# Replacements in an antibody Fv against bacterial acylphosphatase

Target, bacterial acylphosphatase: MSQDAEFRRYQVSGRVQGVFFRVSTAERASSLGLSGRVKNLANGRVEIVAFGDPDKLGLLEAWLHQGPPSARVDSVTAEEISAESAGDLVPGRFLAC

Starting Fv, numbered sequentially along each chain: VH: EVQLVQSGAEVKKPGASVKVSCKASGYTFTDYFIHWVRQAPGQGLEWIGGIFPEDGVTFYRRKFQGRVTMTADTSTSTVYMELSSLRSEDTAVYYCARTMDSYDYPMYWGQGTLVTVSS VL: DVQVTQSPSSLSASVGDRVTITCRSSESLGRGFEFNIVSWYLHKPGKAPQLLIYEVSNRASGVPDRFSGSGSGTDFTLTISSLQPEDFATYYCQQLLYYSGTFGQGTKVEIK

Computed backbone of the complex, before any changes:
Amino acid sequence: MSQDAEFRRYQVSGRVQGVFFRVSTAERASSLGLSGRVKNLANGRVEIVAFGDPDKLGLLEAWLHQGPPSARVDSVTAEEISAESAGDLVPGRFLAC
Amino acid sequence: EVQLVQSGAEVKKPGASVKVSCKASGYTFTDYFIHWVRQAPGQGLEWIGGIFPEDGVTFYRRKFQGRVTMTADTSTSTVYMELSSLRSEDTAVYYCARTMDSYDYPMYWGQGTLVTVSS
Amino acid sequence: DVQVTQSPSSLSASVGDRVTITCRSSESLGRGFEFNIVSWYLHKPGKAPQLLIYEVSNRASGVPDRFSGSGSGTDFTLTISSLQPEDFATYYCQQLLYYSGTFGQGTKVEIK
């Protein structure tokens, strides 16, 4: 990478659970070469933790505002986080969990 | 008490179409994706596709693309699956199923509709 | 298209036996990508399928704790720790990939 890789956490709100959001996110992030995970939260949001090139993370973030066709995204929050806060991620893998 | 009640058995000739209905009750119809799954005699379960009733967005397995149409009528809380250009291989029990809360998996299933395609 | 293969296709076991069924995907996007969106169903003749396990390892409501799931990547397992007479059925795994809910071909469990 020509830039230092980053860890980011996204939270997505709206009609985002039960609409194939996790699968779609994992597919998109994987196509961008990002590592990470995506999961449903009890509060109805989807949480994404991603690691990789900042430019690719920006592309993922842009896509998260749209989501898959069946979703209605109301908001996306994004923050840079530490590796410790991201927890165990496996390089080269994006896990829908 | 989520319930999905499907239309009755159908007998069709090759080349015809069939439209199976699935009437939902006991929940907010527009909030949940509906899967369609079939089982031919002696075969396993086969996912056909599904629909999100709020906006009518559909997903079809590639094998069925071009032959299947799914629609939803929110005024009657009913989804429909129409399969055209029927072949004998389309003989199966067809199920509709609603997702579980917060997840994409089919959990609440209809009783099944037998569609028989014969000469 | 992703193919999902279960093993074995059938088995016979006695009440009280430990039974293990595996589910393997032909691909996980082919580039080291992993989807842990796997569920397991029980299906008896004349009845609709019943969800047993979702998200690899979570038991659906009302499912006895003798049923457990595990796995990652392309390889997933359903275990019945102590087979009961009511557990004879055909078991299916399902993987959600690319908006496709592919089922395995099924594993028929027969009680001796």

All structures and outcomes here are computed predictions, and none has been checked by experiment.

## VH D104H

VH D104, in CDR-H3, lies against target G18 and F20, hydrogen-bonds to the backbone of V19 and F20, and forms a salt bridge with R22. Replacing it with histidine is predicted to weaken binding, so the starting design remains the parent. The candidate cannot be placed reliably on the target. Histidine probably cannot stand in for a carboxylate, which suits both backbone NH groups and an arginine.

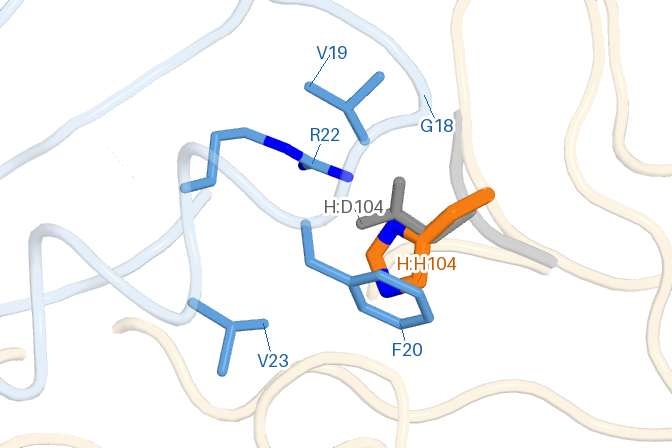
VH D104H laid onto the parent's pose, with the old side chain gray, the new one orange, and target G18, V19, F20 and R22 blue. Each close-up shows one of several predicted models, with close polar atoms joined by dashes; only those that persist from model to model count as bonds in the text.

## VL F33Y

VL F33, in CDR-L1, rests against target S30. With tyrosine here, predicted binding is essentially unchanged, and the parent stays. The new ring still meets S30, suggesting that the added hydroxyl is tolerated but contributes little.

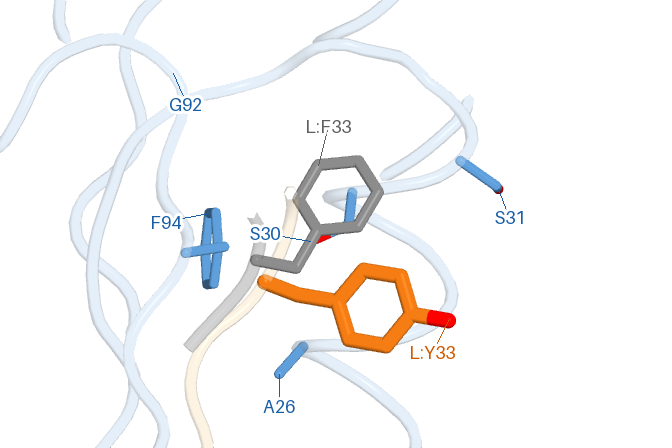
VL F33Y near target A26, S30 and F94.

## VH F52Y and VL Y99R

VH F52, in CDR-H2, contacts target R15, V19 and S70, while VL Y99, in CDR-L3, touches target F20 and hydrogen-bonds to S24. Changing them to tyrosine and arginine, respectively, is computed to be unfavorable, and the pair is dropped. No dependable model of the complex emerges, and the loss cannot be assigned to either replacement.

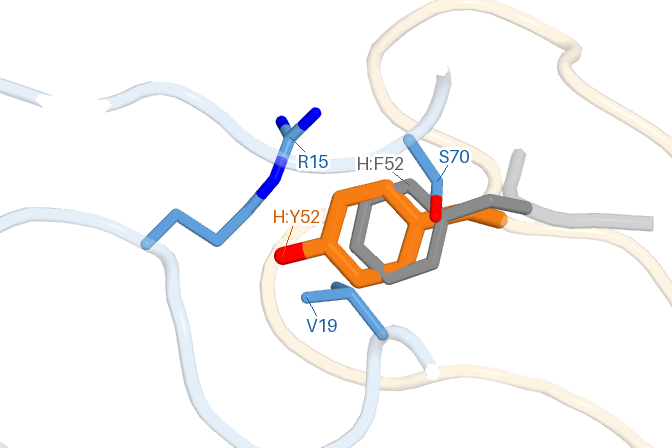
VH F52Y beside target R15, V19 and S70.

## VL Y99F

This candidate removes only the hydroxyl from VL Y99, the neighbor of target F20 and S24. The modelled interaction gets weaker, and the parent is retained. Losing the S24 hydrogen bond may contribute, but the candidate's placement is too uncertain to establish a cause.

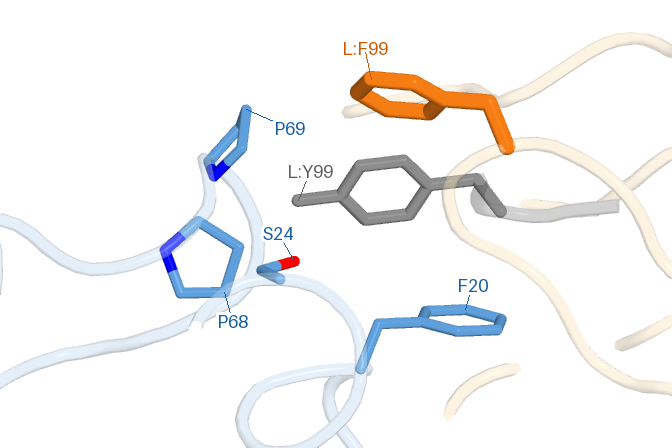
VL Y99F with target F20, S24, P68 and P69.

## VL F33V and VL Y99R

Valine replaces VL F33 next to target S30, and arginine replaces VL Y99 next to target F20 and S24. Predicted binding is improved, and this candidate becomes the parent.

VL V33 now contacts target A26, while VL R99 only grazes target F20, V23 and S24. Elsewhere, VL I37 gains contact with target C97, and VH D104 loses its bond to the target F20 backbone. The smaller valine may let CDR-L1 settle differently, but neither replacement can be credited alone.

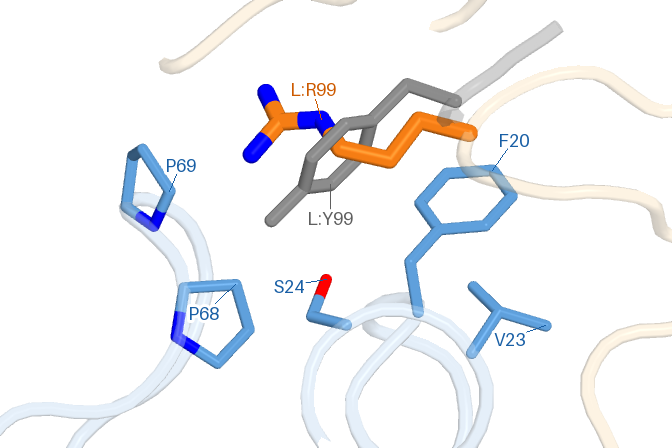
VL Y99R near target F20, V23 and S24.

## VH S102D

In this parent, VH S102 in CDR-H3 hydrogen-bonds through its backbone to target N40. Aspartate at this position is expected to hurt and is not kept. A backbone bond does not explain a side-chain preference, and there is no trustworthy model to consult. The site may accommodate extra bulk or charge poorly.

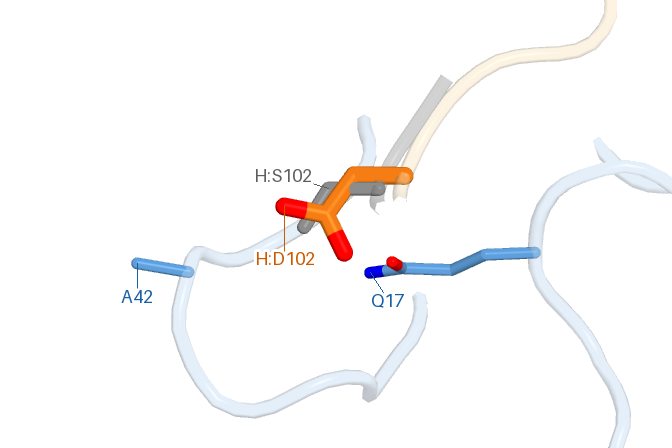
VH S102D with target Q17 and A42.

## VL I37E

VL I37, in CDR-L1, sits against target R22, A96 and C97. Glutamate here is predicted to weaken binding greatly, and the parent stands. The new contacts cannot be determined. Although R22 offers a positive charge, the likely problem is that glutamate puts a carboxylate where nonpolar packing matters more.

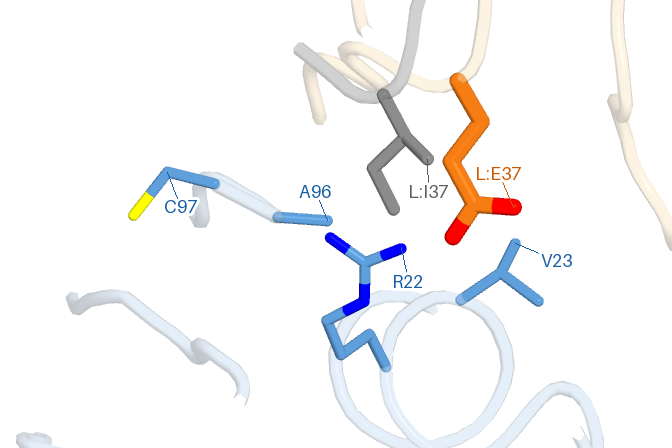
VL I37E among target R22, V23, A96 and C97.

## VH E54D and VL V33F

VH E54, in CDR-H2, forms salt bridges with target R15 and R72, and VL V33 touches target A26. When the first is shortened to aspartate and the second returns to phenylalanine, predicted binding is reduced. Neither is carried forward. A shorter reach to the arginines or renewed bulk in CDR-L1 could be responsible, but the geometry is unresolved and the effects cannot be separated.

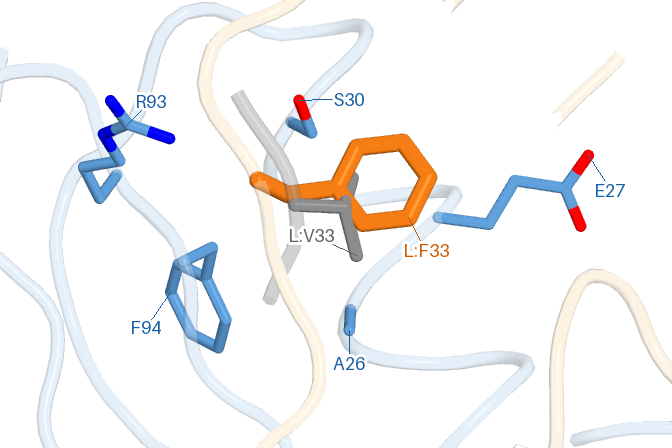
VL V33F near target A26, E27 and S30.

## VL E34L and VL I37A

VL E34, in CDR-L1, pairs with the charge of target R93, touches L95 and makes backbone hydrogen bonds with F94 and A96. VL I37 contacts target R22, A96 and C97. Leucine and alanine at these respective positions are computed to be unfavorable, so the parent is kept. No reliable pose is available, but the pair removes both a charge partner and nonpolar bulk, and either loss could matter.

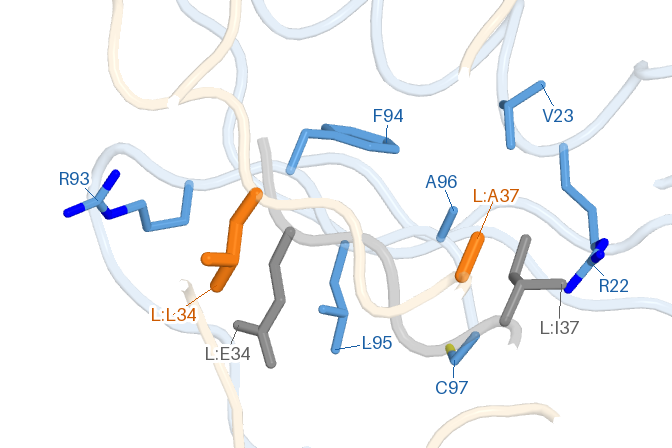
VL E34L and VL I37A with target R22, V23 and R93 through C97.

## VL L29Q

VL L29, in CDR-L1, makes only glancing contact with target R93. Glutamine leaves the modelled interaction about as strong as before and is not adopted. It finds no lasting partner on the target, and VL E34 loses its salt bridge to R93. This suggests that VL position 29 is peripheral and that the bridge is dispensable in this setting.

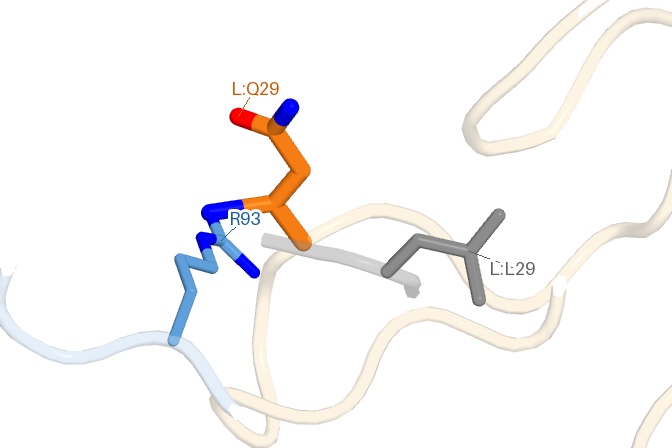
VL L29Q and target R93.

## VH D104I

In the current parent, VH D104 hydrogen-bonds to the backbone of target G18 and V19 and pairs with R22. Isoleucine is expected to hurt, and the parent remains. The bound arrangement is uncertain, but a hydrocarbon side chain can make none of those polar interactions. As with histidine, the missing carboxylate is the likely cause.

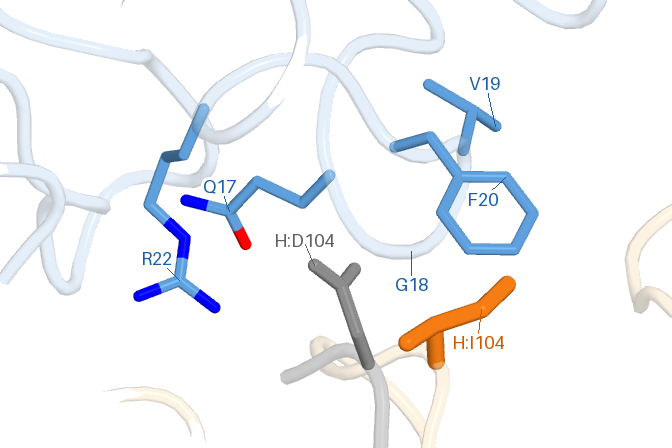
VH D104I beside target G18, V19, F20 and R22.

## VL I37F

Phenylalanine replaces VL I37, which lies against target R22, A96 and C97. The modelled interaction gets much stronger, making this candidate the new parent.

The ring spans target R22, V23 and A26 on the helix and A96 on the strand, and the Fv shifts its pose. VH Y103 gains contact with target R22, and VL F35 with target A26. VH D104 trades its bond to the target G18 backbone for one to F20 and loses the R22 salt bridge. The larger nonpolar side chain probably fills the space between helix and strand more fully, though the shift may also contribute.

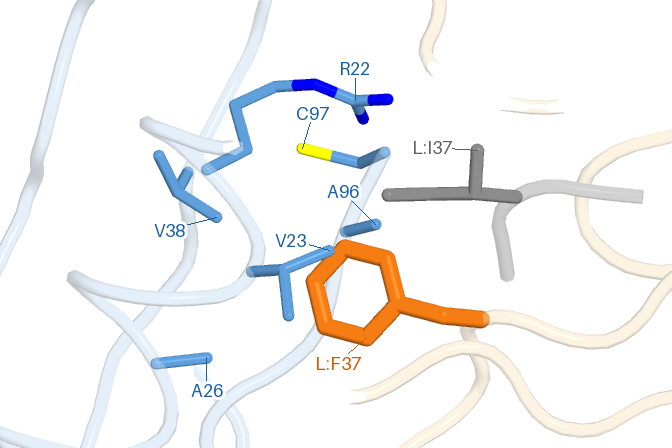
VL I37F among target R22, V23, A26 and A96.

## VH D104E

VH D104 now touches target G18 and F20 and bonds to the backbone of V19 and F20. Lengthening it to glutamate is predicted to strengthen binding, and the replacement joins the parent.

VH E104 hydrogen-bonds to the backbone of target G18, V19 and F20 and restores the R22 salt bridge, although VL L97 loses contact with target E27. The extra methylene appears to let the carboxylate reach both loop and arginine from the shifted pose.

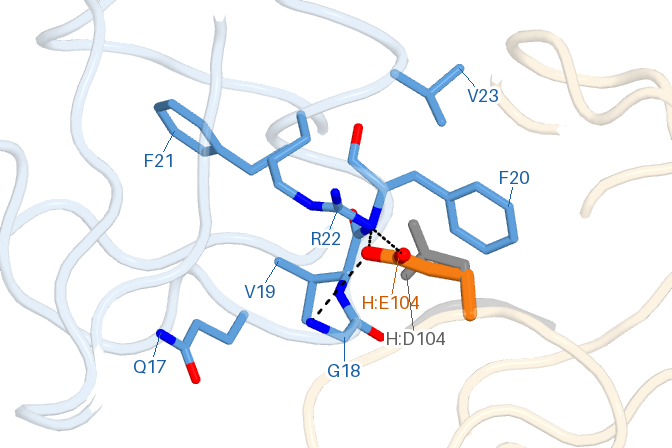
VH D104E alongside target Q17 through V23.

## VH S102G and VL N36R

VH S102 touches and hydrogen-bonds to target Q17, and its backbone bonds to G18 and N40. VL N36, in CDR-L1, lies against target L95 and A96 and bonds to the A96 backbone. With glycine and arginine in their respective places, predicted binding is sharply reduced, and the pair is discarded.

VH G102 keeps the backbone bonds but loses target Q17. VL R36 still touches target L95 and has a backbone-to-backbone bond with A96. CDR-L1 gains backbone bonds to target F94, while VH F59 loses target F20 and VL F37 loses target A26. Either small polar side chain may have been important to the fit.

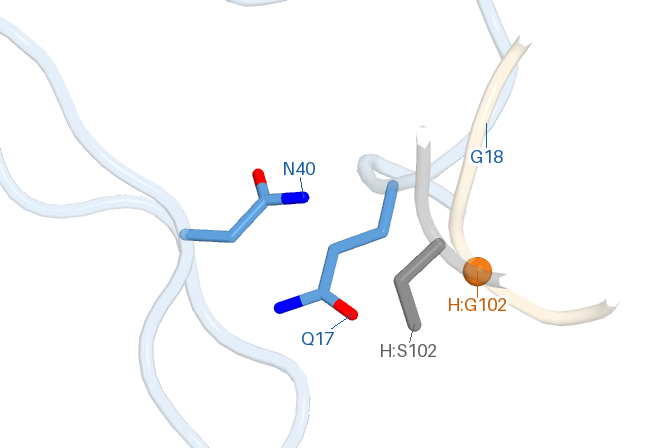
VH S102G with target Q17, G18 and N40.

## VH M107A

VH M107, in CDR-H3, has no persistent contact with the target. Trimming it to alanine is computed to be highly unfavorable, so methionine stays. Alanine does not engage the target either, but VL N36 loses its contacts with target L95 and A96, including the hydrogen bond. The effect seems indirect, with methionine perhaps supporting the loops from within the Fv.

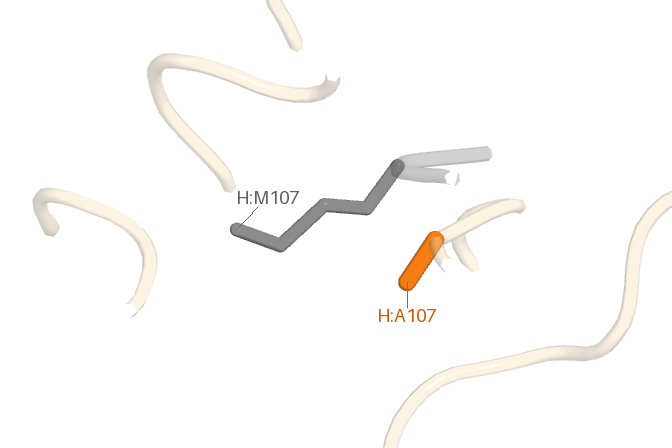
VH M107A, with no target residue close enough to be drawn.

## VH Y103Q

VH Y103, in CDR-H3, rests against target R22 and N40. Glutamine is expected to hurt considerably and is not retained. It only brushes target G18, R22 and N40, and neighboring VH S102 loses its backbone bond to G18. New VL contacts with target S24, S30 and F94 do not compensate. The broad ring probably supplies packing that a flexible amide cannot.

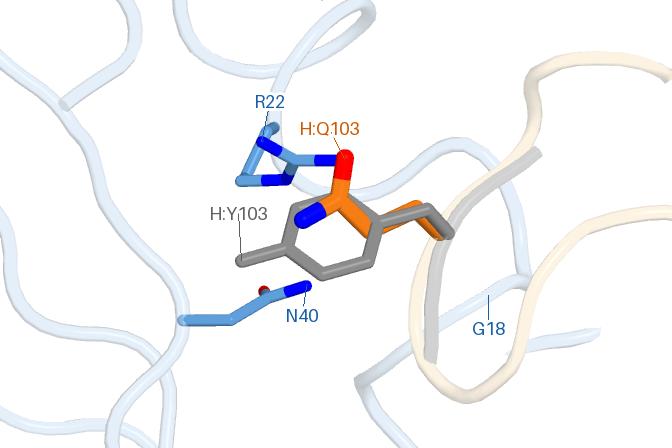
VH Y103Q near target G18, R22 and N40.

## VL N36L

Leucine replaces VL N36, which contacts target L95 and A96 and hydrogen-bonds to the A96 backbone. The modelled interaction gets far weaker, and asparagine is kept.

VL L36 touches target L95 and C97 but lacks the A96 bond. CDR-L1 gains backbone bonds to target S30 and F94, yet VL F35, F37 and E55 lose contact with target E27, A26 and A96, respectively. Since leucine is similar in size, the amide's hydrogen bonding is probably what holds this loop in position.

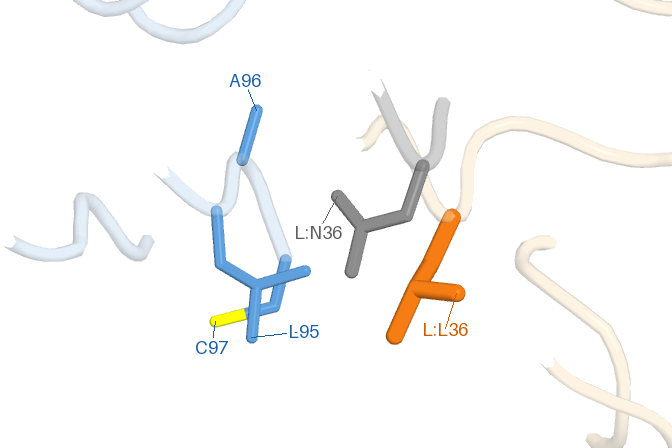
VL N36L beside target L95, A96 and C97.

## VL F37D and VL L96W

VL F37 contacts target R22, V23, A26 and A96, while VL L96, in CDR-L3, scarcely reaches target V23. Changing them to aspartate and tryptophan, respectively, is predicted to weaken binding severely, and the parent is unchanged.

VL D37 forms a salt bridge with target R22 but gives up the ring's packing. VL W96 meets target F20, and VL N36 loses its hold on target A96. The replacements are not separated here, but the result agrees with VL I37E in suggesting that an acid is a poor substitute for nonpolar bulk at this position.

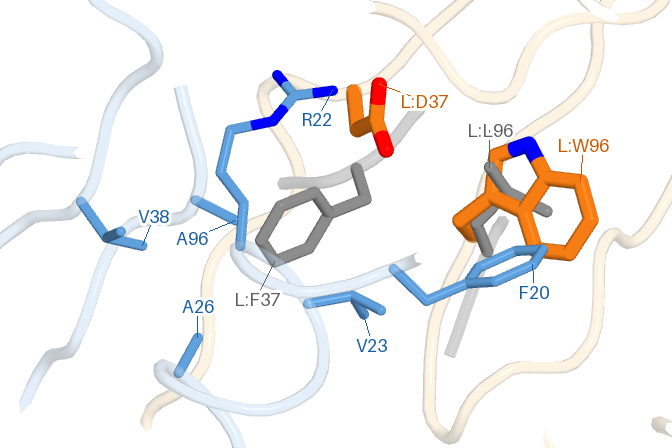
VL F37D and VL L96W with target F20, R22, V23, A26 and A96.

## The design with VH D104E and VL F33V, I37F and Y99R

The best design overall carries these four replacements, and its predicted binding is greatly improved over the start.

Final Fv: VH: EVQLVQSGAEVKKPGASVKVSCKASGYTFTDYFIHWVRQAPGQGLEWIGGIFPEDGVTFYRRKFQGRVTMTADTSTSTVYMELSSLRSEDTAVYYCARTMDSYEYPMYWGQGTLVTVSS VL: DVQVTQSPSSLSASVGDRVTITCRSSESLGRGVEFNFVSWYLHKPGKAPQLLIYEVSNRASGVPDRFSGSGSGTDFTLTISSLQPEDFATYYCQQLLYRSGTFGQGTKVEIK

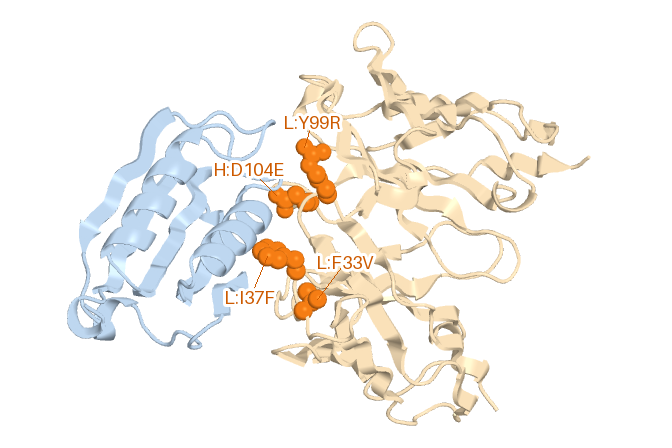
The whole final complex, with the target pale blue, the binder pale orange and the side chains that differ from the start as orange spheres.

## What this target wants from a binder

The predictions favor a large nonpolar side chain at VL 37, with phenylalanine the best tried, against target R22, V23, A26 and A96. They also favor an acid at VH 104 to engage the target G18 to F20 backbone and R22. Alongside VL F37, glutamate is preferred to aspartate.

Around these anchors, the models favor tyrosine at VH 103, asparagine at VL 36 for the target A96 backbone, and methionine at VH 107, apparently as internal support. Serine suits VH 102 beside target Q17. VL V33 and R99 are supported only as a pair.

In the final model, VH E54 and D55 pair with target R15, VL E55 with target R22, and VL E34 with target R93. VH F33 and F59 cover target F20, and VH F52 meets target V19. None of these binder residues is varied alone, so their individual importance is uncertain.

The predictions argue against an acid at VL 37, even with target R22 nearby, and against removing the VH 104 carboxylate, the VH 103 ring, the VL 36 amide or the bulk at VH 107.